Side chains at the interface of a nanobody and acylphosphatase

The target is an acylphosphatase from Heteroconchia, a small enzyme that hydrolyzes acyl phosphates. The site is a pair of helices and an adjoining loop, where hydrophobic side chains lie among charged ones. Our binder is a nanobody. Every structure here is a prediction, and every statement about binding comes from computation, not measurement.

Target sequence: MTDYPNYTDPSRFLSVDFEIVGLVQGVFFRKYALHAANKLGVTGWIKNTRTGGITGNIQGDKGRVALMKEWLCTVGSPQCVILACKFSNERELINLDHHHFTISPSDW

Starting nanobody: QLQLVESGGGLVQAGGSMRLSCAASGTLSPAAMGWHRQAPGKQRELVAKIFVDITYYDDSVKGRFTISRDNTKNTVYLQMNSLKVEDTAVYYCAAGTAERPGTLYWGQGTQVTVSS

Backbone model:
């Protein structure tokens, strides 16, 4: 079993969770985020939080994830006001957990 | 720091065209860039913005204005066609950065005057 291909290649994908704080609900933020994610080529999900913010996950090529992080922090929807953006649980993936970017229903 | 310098404004007849330019310089890299305008006695309003190849246009200018960006020059352009008297305003370049969410950097503005 010693001649198998070596799978020590670097991970090709990044996964990161996000939270956006500001005036970001009721301003079509999730709709514009879906469009941006599709254009930039990332997968994951997005939803409103109970506290008036936005939370989600993005996955994809490391360069494309970096662009989506910039979009989430600096662009948003036309009427939103972004006060802060937080990223957490950044980890490398060999395979994507999500194959599409989706708007998730809120838990309440 | 991020500095923005607009150019290309002036006087134009209704129905005419004009191209505005905005060059960004400084130690911070702009993420999104765009154009706002402010007519006398009115609030400044977003006209168009661009991030990578993602664009947004206000409904009042959609189909007439085109925003574009030259990444090699850190320069954003606004091509304005079929201009109307109501497009008269001071046009401001704006940019955001990932390092400072919620903060916009502004240019000094350039006057666009559309005469009938």
């Amino acid at each position: 079993m010693t001649d198998y291909p070596n799978y020590t290649d670097p991970s090709r994908f990044l996964s990161v969770d996000f939270e956006i704080v500001g005036l970001v609900q009721g301003v079509f933020f999730r709709k514009y985020a879906l469009h941006a994610a599709n254009k930039l080529g990332v997968t994951g999900w997005i939803k409103n939080t109970r506290t008036g913010g936005i939370t989600g996950n993005i996955q994809g090529d490391k360069g494309r994830v970096a662009l989506m992080k910039e979009w989430l922090c600096t662009v948003g929807s036309p009427q939103c006001v972004i006060l802060a953006c937080k990223f957490s649980n950044e980890r490398e993936l060999i395979n994507l957990d999500h194959h599409h970017f989706t708007i998730s229903p809120s838990d309440w | 720091q991020l500095q923005l310098v607009e150019s290309g404004g002036g006087l134009v007849q209704a129905g005419g065209s004009m191209r505005l330019s905005c060059a960004a310089s400084g130690t911070l890299s702009p993420a999104a860039m765009g154009w706002h305008r402010q007519a006398p006695g009115k609030q400044r309003e977003l006209v168009a913005k661009i991030f990578v190849d993602i664009t947004y246009y206000d409904d009042s200018v959609k189909g007439r204005f085109t925003i574009s960006r030259d990444n090699t020059k850190n320069t954003v352009y606004l091509q304005m066609n079929s201009l109307k008297v109501e497009d008269t305003a001071v046009y401001y370049c704006a940019a955001g950065t990932a390092e400072r969410p919620g903060t916009l950097y502004w240019g000094q503005g350039t006057q666009v005057t559309v005469s009938s």

Numbering runs sequentially along each chain, without an antibody scheme. One target helix carries Y32, H35, A36, K39 and L40, the other includes L67, E70, W71, T74 and V75, and the loop holds P78. Each step makes a mutation in the template, the best design so far, and is judged against it.

Problem. Binder I54, in CDR2, rests against target A36, K39 and L40. What does the larger side chain of I54W do?

Solution. Computed binding goes down, and the nanobody can no longer be placed reliably. A broad, rigid indole may be hard to fit against this helix. The template stays.

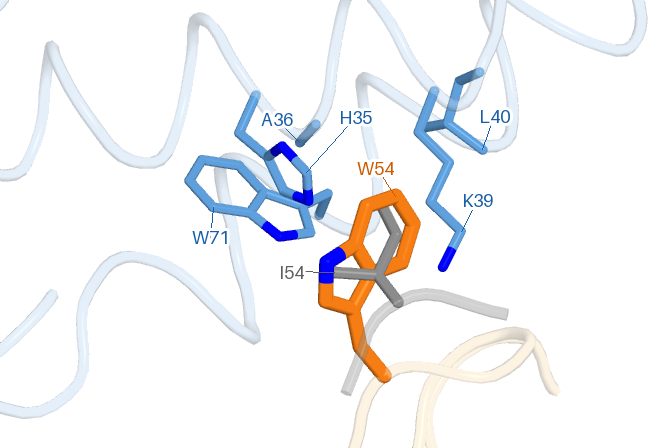
I54W near target H35, A36, K39, L40 and W71, with the old side chain gray, the new one orange and target residues blue. Each close-up shows one of several predicted models, with close polar atoms joined by dashes; only those that persist from model to model count as bonds in the text.

Problem. Binder V52, also in CDR2, only grazes target L40 and L67. How does V52Y fare?

Solution. Predicted binding is essentially unchanged, so valine stays. The tyrosine settles against target L67, and binder Y56 reaches target Y32, but the added contact seems to be worth little.

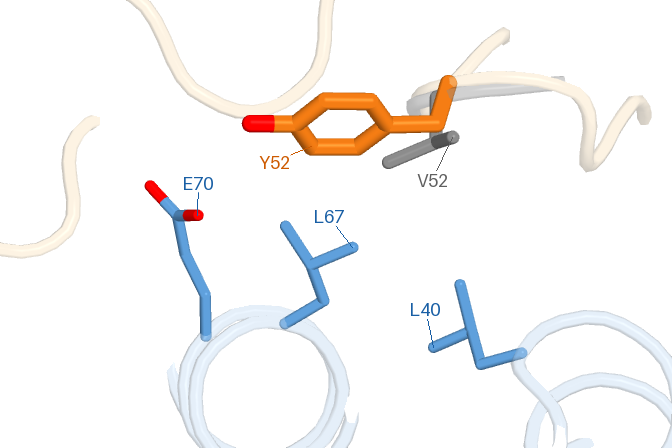
V52Y beside target L40, L67 and E70.

Problem. Binder Y56, in CDR2, lies against target P78. What follows from Y56W?

Solution. Computed binding holds level, and we keep tyrosine. Tryptophan touches both Y32 and P78 of the target. Elsewhere, binder G102 gains a backbone hydrogen bond with target I82, while binder P101 leaves target C73. The gains and the loss may cancel.

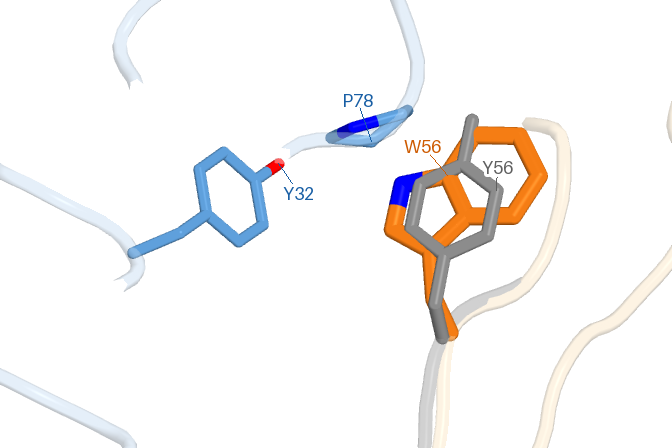
Y56W with target Y32 and P78.

Problem. Binder F51, in CDR2, sits among target L67, E70, W71 and V75. What happens when F51I replaces its ring with a branched chain?

Solution. Predicted binding is reduced, and no dependable pose emerges. Isoleucine is hydrophobic too, so the ring's size and flat shape probably matter. F51 remains.

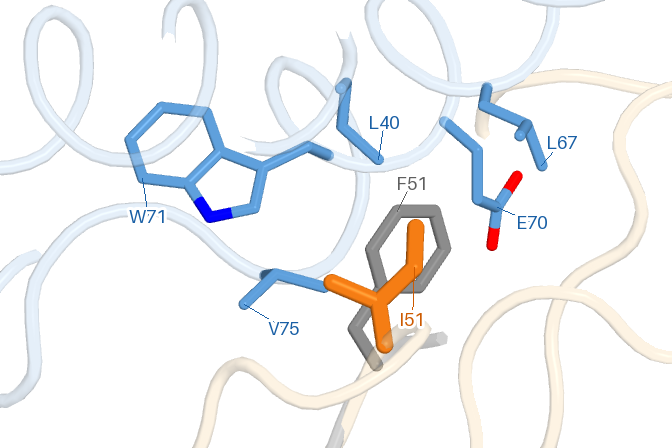
F51I among target L40, L67, E70, W71 and V75.

Problem. Return to binder I54, on target A36, K39 and L40. What should we expect of I54R?

Solution. Computed binding drops, and the mutation is set aside. The pose is too uncertain to read contacts from, but a positive charge plausibly suits neither target K39 nor its nonpolar neighbors.

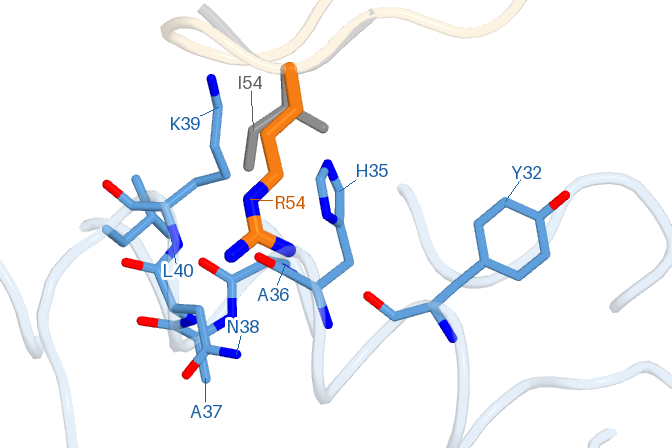
I54R laid onto the earlier design's pose, near target H35, A36, K39 and L40.

Problem. Binder S29, in CDR1, has no lasting contact with the target. What is the effect of S29R?

Solution. Computed binding goes up, and S29R enters the template. Arginine finds no steady partner either, so the contacts do not explain the gain.

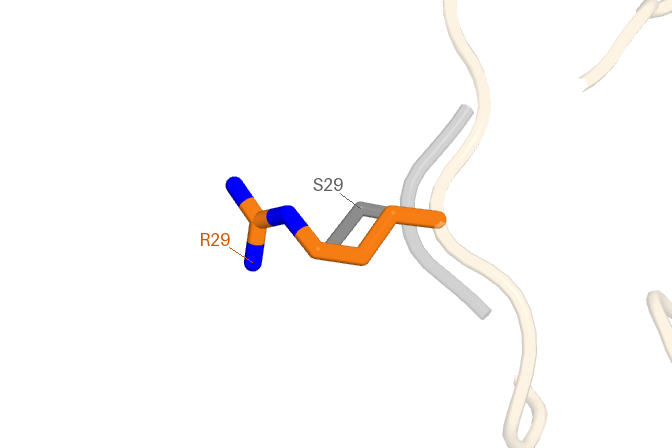
S29R, with no target residue near enough to draw.

Problem. Binder A32, in CDR1, just brushes target T74 and V75. A32S adds a hydroxyl group. What comes of it?

Solution. Predicted binding is improved, and the template becomes S29R+A32S. The serine forms a hydrogen bond to the backbone of target T74. Carbonyls at the end of a helix often lack partners within it, which may be why a donor is welcome here.

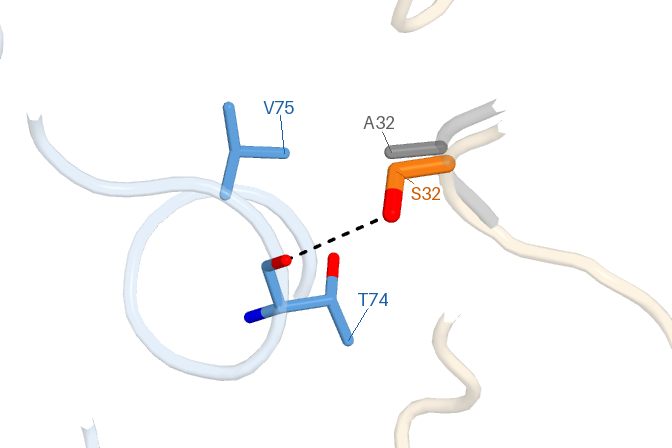
A32S next to target T74 and V75.

Problem. F51Y puts a hydroxyl on the binder ring that meets target L67, E70, W71 and V75. How does it compare?

Solution. Predicted binding is about the same, and phenylalanine stays. Tyrosine preserves that packing and adds hydrogen bonds to target E70 and the backbone of L67. The ring appears to do the work, while the new bonds may only repay the cost of taking the hydroxyl out of water.

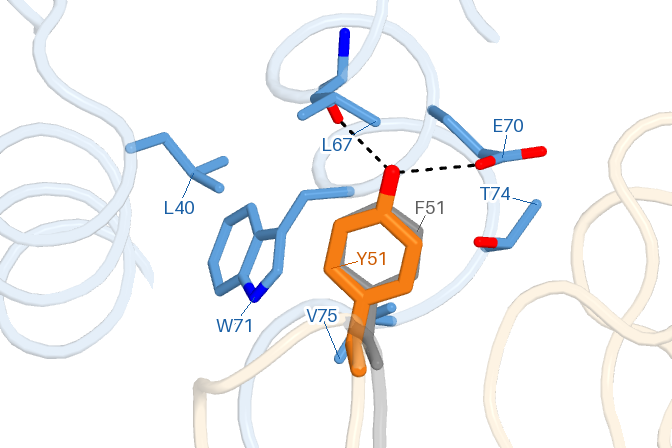
F51Y with target L40, L67, E70, W71, T74 and V75.

Problem. Consider the same phenylalanine, against target L67, E70, W71 and V75. Where does F51V leave us?

Solution. Computed binding goes down sharply, with no trustworthy placement of the nanobody. Valine is smaller than isoleucine and presumably leaves even more of this surface uncovered. We keep F51.

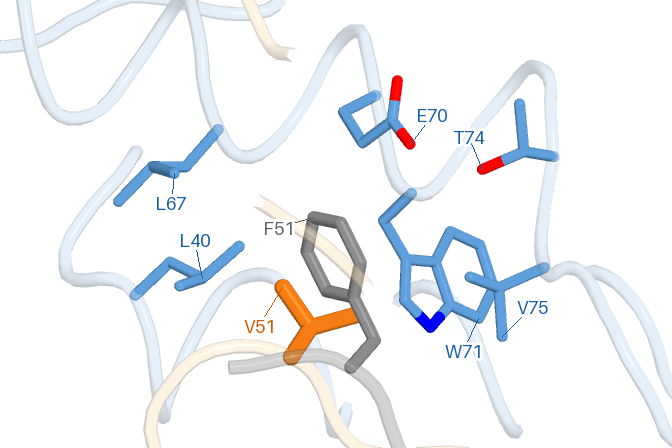
F51V facing target L40, L67, E70, W71, T74 and V75.

Problem. The target neighbors of binder F51 include charged E70 as well as L67, W71 and V75. How does the amide of F51Q do there?

Solution. Predicted binding is greatly reduced, and the template stands. The complex has no well-defined pose. Since tyrosine is tolerated, the likely trouble is a polar group arriving without the aromatic ring.

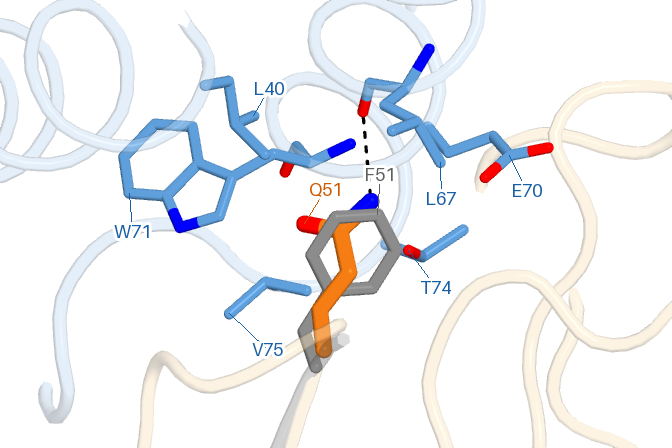
F51Q amid target L40, L67, E70, W71, T74 and V75.

Problem. In the current template, binder A31 of CDR1 is in contact with target T74. What does A31Q bring?

Solution. A large fall in computed binding, so alanine stays. Glutamine lies against target E70 instead of T74, while binder Y56 gains contact with target Y32 and a hydrogen bond to W71. The longer side chain may not fit where the methyl group does, nudging the interface out of place.

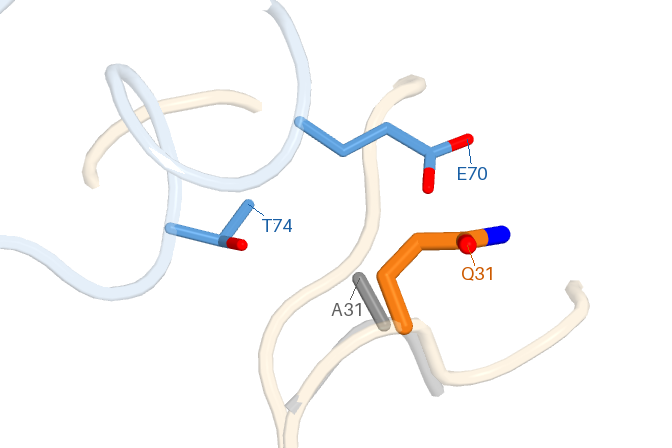
A31Q near target E70 and T74.

Problem. Binder S32 is hydrogen-bonded to the backbone of target T74. What happens with S32H?

Solution. Computed binding hardly moves, and serine is retained. Histidine keeps the hydrogen bond and leans on target T74 and V75, though binder P101 loses touch with target C85. The shared bond may be why such different side chains perform alike.

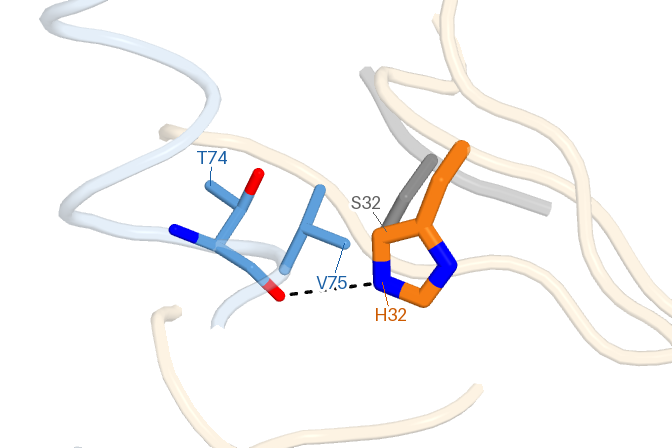
S32H alongside target T74 and V75.

Problem. Binder K49, in CDR2, lies against target V75 and donates a hydrogen bond to its backbone. How does K49V turn out?

Solution. Predicted binding is reduced, and lysine stays. Valine scarcely reaches V75 and has no side-chain donor, which probably accounts for the loss. A new contact between binder Y56 and target Y32 does not make up for it.

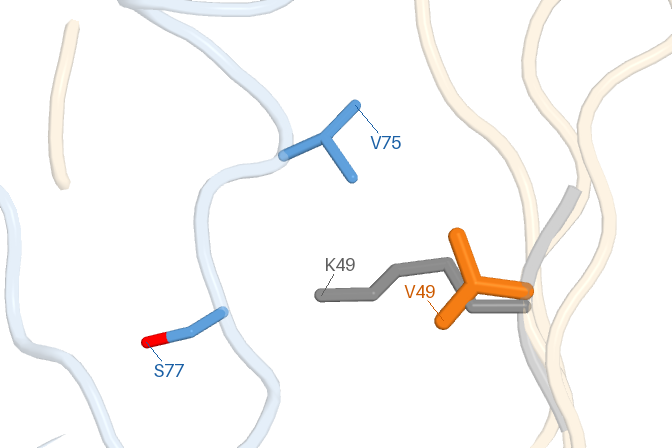
K49V with target V75 and S77.

Problem. Back to binder A31, resting on target T74. Methionine is flexible and nonpolar, so what do we expect from A31M?

Solution. Computed binding goes down steeply, and A31 is kept. Like glutamine, methionine meets target E70 instead of T74. Binder Y56 again gains target Y32 and the bond to W71, this time losing P78. With polar and nonpolar replacements both so costly, size is the likely cause.

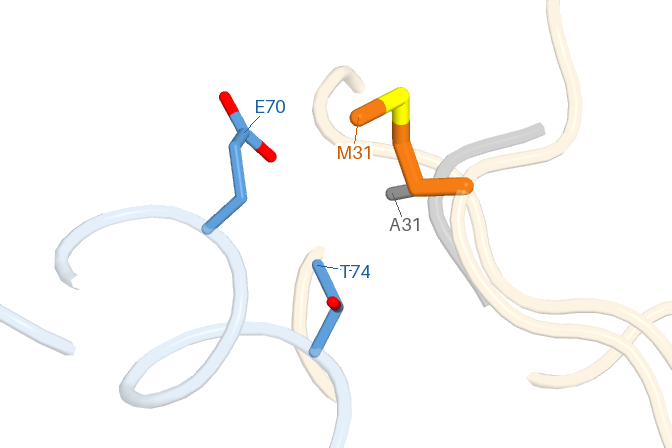
A31M beside target E70 and T74.

Problem. Binder I54 still touches target A36, K39 and L40. What does the unbranched side chain of I54M do?

Solution. Predicted binding is improved, making the template S29R+A32S+I54M. Methionine lies along target H35, A36 and K39, and the nanobody shifts. Binder Y56 gains target Y32 and a hydrogen bond to W71, binder S32 trades its bond to target T74 for one to E70, and binder P101 leaves target C85. A pliable, uncharged chain may follow this helix as tryptophan and arginine cannot. The Y56 contacts are no sufficient explanation, since they also appear with A31Q and A31M.

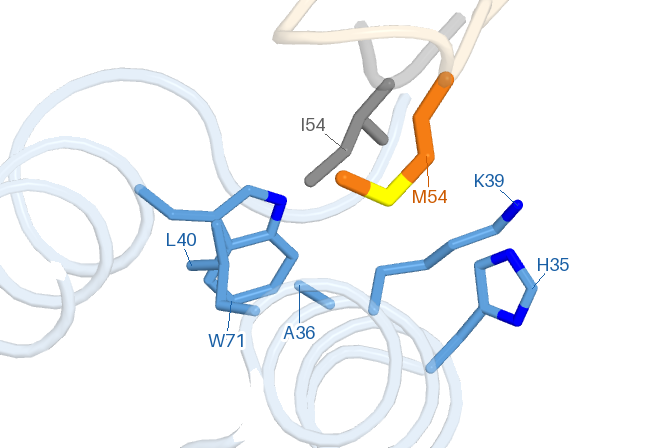
I54M against target H35, A36, K39, L40 and W71.

Problem. Binder T103, in CDR3, makes only glancing contact with target T74. What is the result of T103Y?

Solution. Predicted binding is effectively unchanged, and threonine remains. Tyrosine finds no stable contact, yet the pose moves. Binder R29 forms a salt bridge with target E70, binder A31 also meets E70, and binder S32 switches from E70 back to the T74 backbone. Meanwhile binder F51 loses target L40, and binder M54 loses target H35. These exchanges seem to balance.

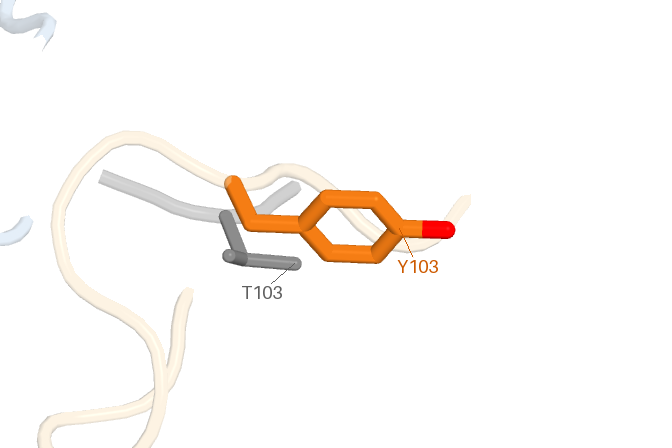
T103Y with the old binder laid onto the new pose and no target residue close enough to draw.

Problem. Binder Y57, in CDR2, lightly touches target P78. How does Y57R compare?

Solution. Computed binding goes down, so Y57 stays. Arginine has no consistent target partner, and binder F51 loses contact with target E70. The tyrosine may help hold CDR2 in position, though the contacts only hint at this.

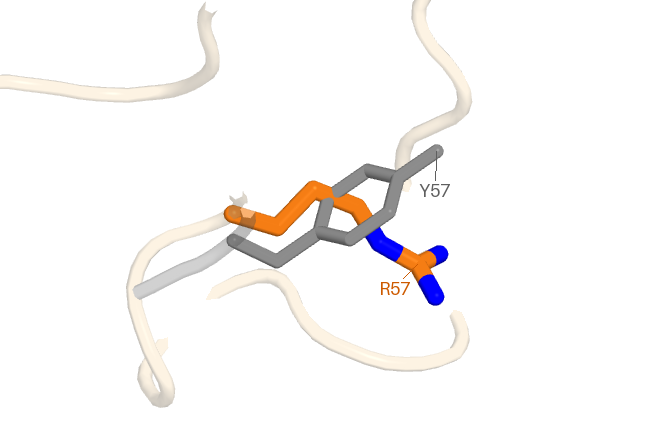
Y57R, with no target residue within drawing range.

Problem. In the template carrying M54, binder K49 still touches target V75 and bonds to its backbone. What does K49V do in this setting?

Solution. Predicted binding is again reduced, and lysine is kept. Valine now does rest against V75, binder Y56 packs against target W71, and binder S32 and A98 gain backbone hydrogen bonds to target E70. In both settings the lysine's hydrogen bond is lost, which suggests that this bond is what counts.

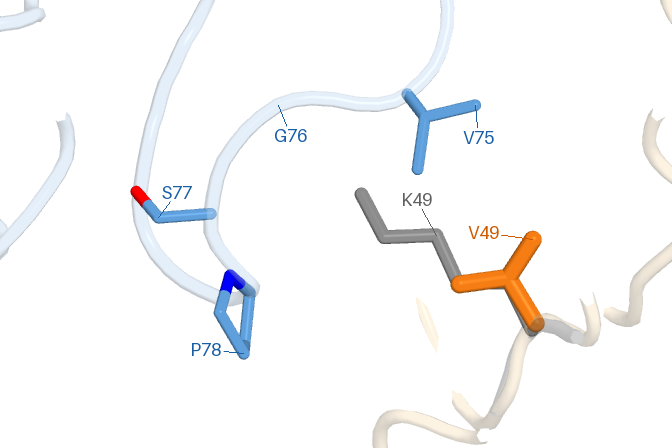
K49V near target V75, G76, S77 and P78.

The best design of the series is S29R+A32S+I54M. Its computed binding is far above that of the start, and its interface is predicted with confidence.

Final nanobody: QLQLVESGGGLVQAGGSMRLSCAASGTLRPASMGWHRQAPGKQRELVAKIFVDMTYYDDSVKGRFTISRDNTKNTVYLQMNSLKVEDTAVYYCAAGTAERPGTLYWGQGTQVTVSS

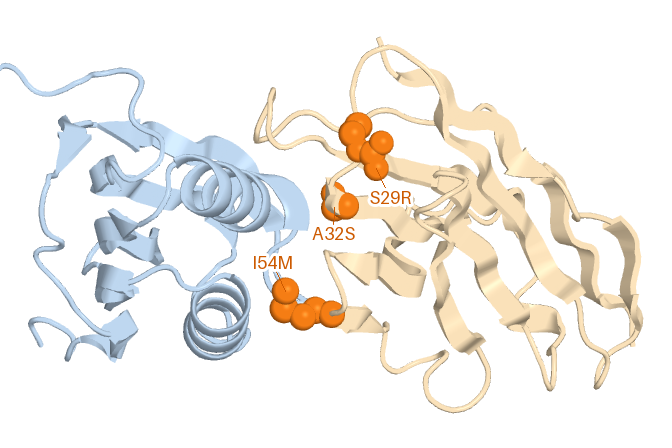
The final complex, with the target pale blue, the binder pale orange and side chains that differ from the start as orange spheres.

What, then, does this target want from a binder? The predictions favor an interface built around CDR2. Binder position 51 needs an aromatic ring, phenylalanine or tyrosine, over target L67, E70, W71 and V75. Position 54 does best with flexible, nonpolar methionine along target H35, A36 and K39. Position 49 favors lysine, which reaches the backbone of target V75, and position 56 accepts tyrosine or tryptophan near target Y32 and P78.

In CDR1, the predictions favor a small residue at 31 and a hydrogen-bonding one at 32. They also prefer arginine at 29, like tyrosine at 57 in CDR2, for reasons the contacts leave open. In the final model, binder D53 forms a salt bridge with target K39, and binder A98, P101, G102 and L104 line the target helix from A66 to T74, although no mutation here tests them.

The changes to avoid, by these predictions, are removing the ring at 51, lengthening the side chain at 31, placing a bulky ring or positive charge at 54, and giving up the donor at 49. Larger rings at 52 and 103 bring no computed benefit, and an added contact does not by itself mean better predicted binding.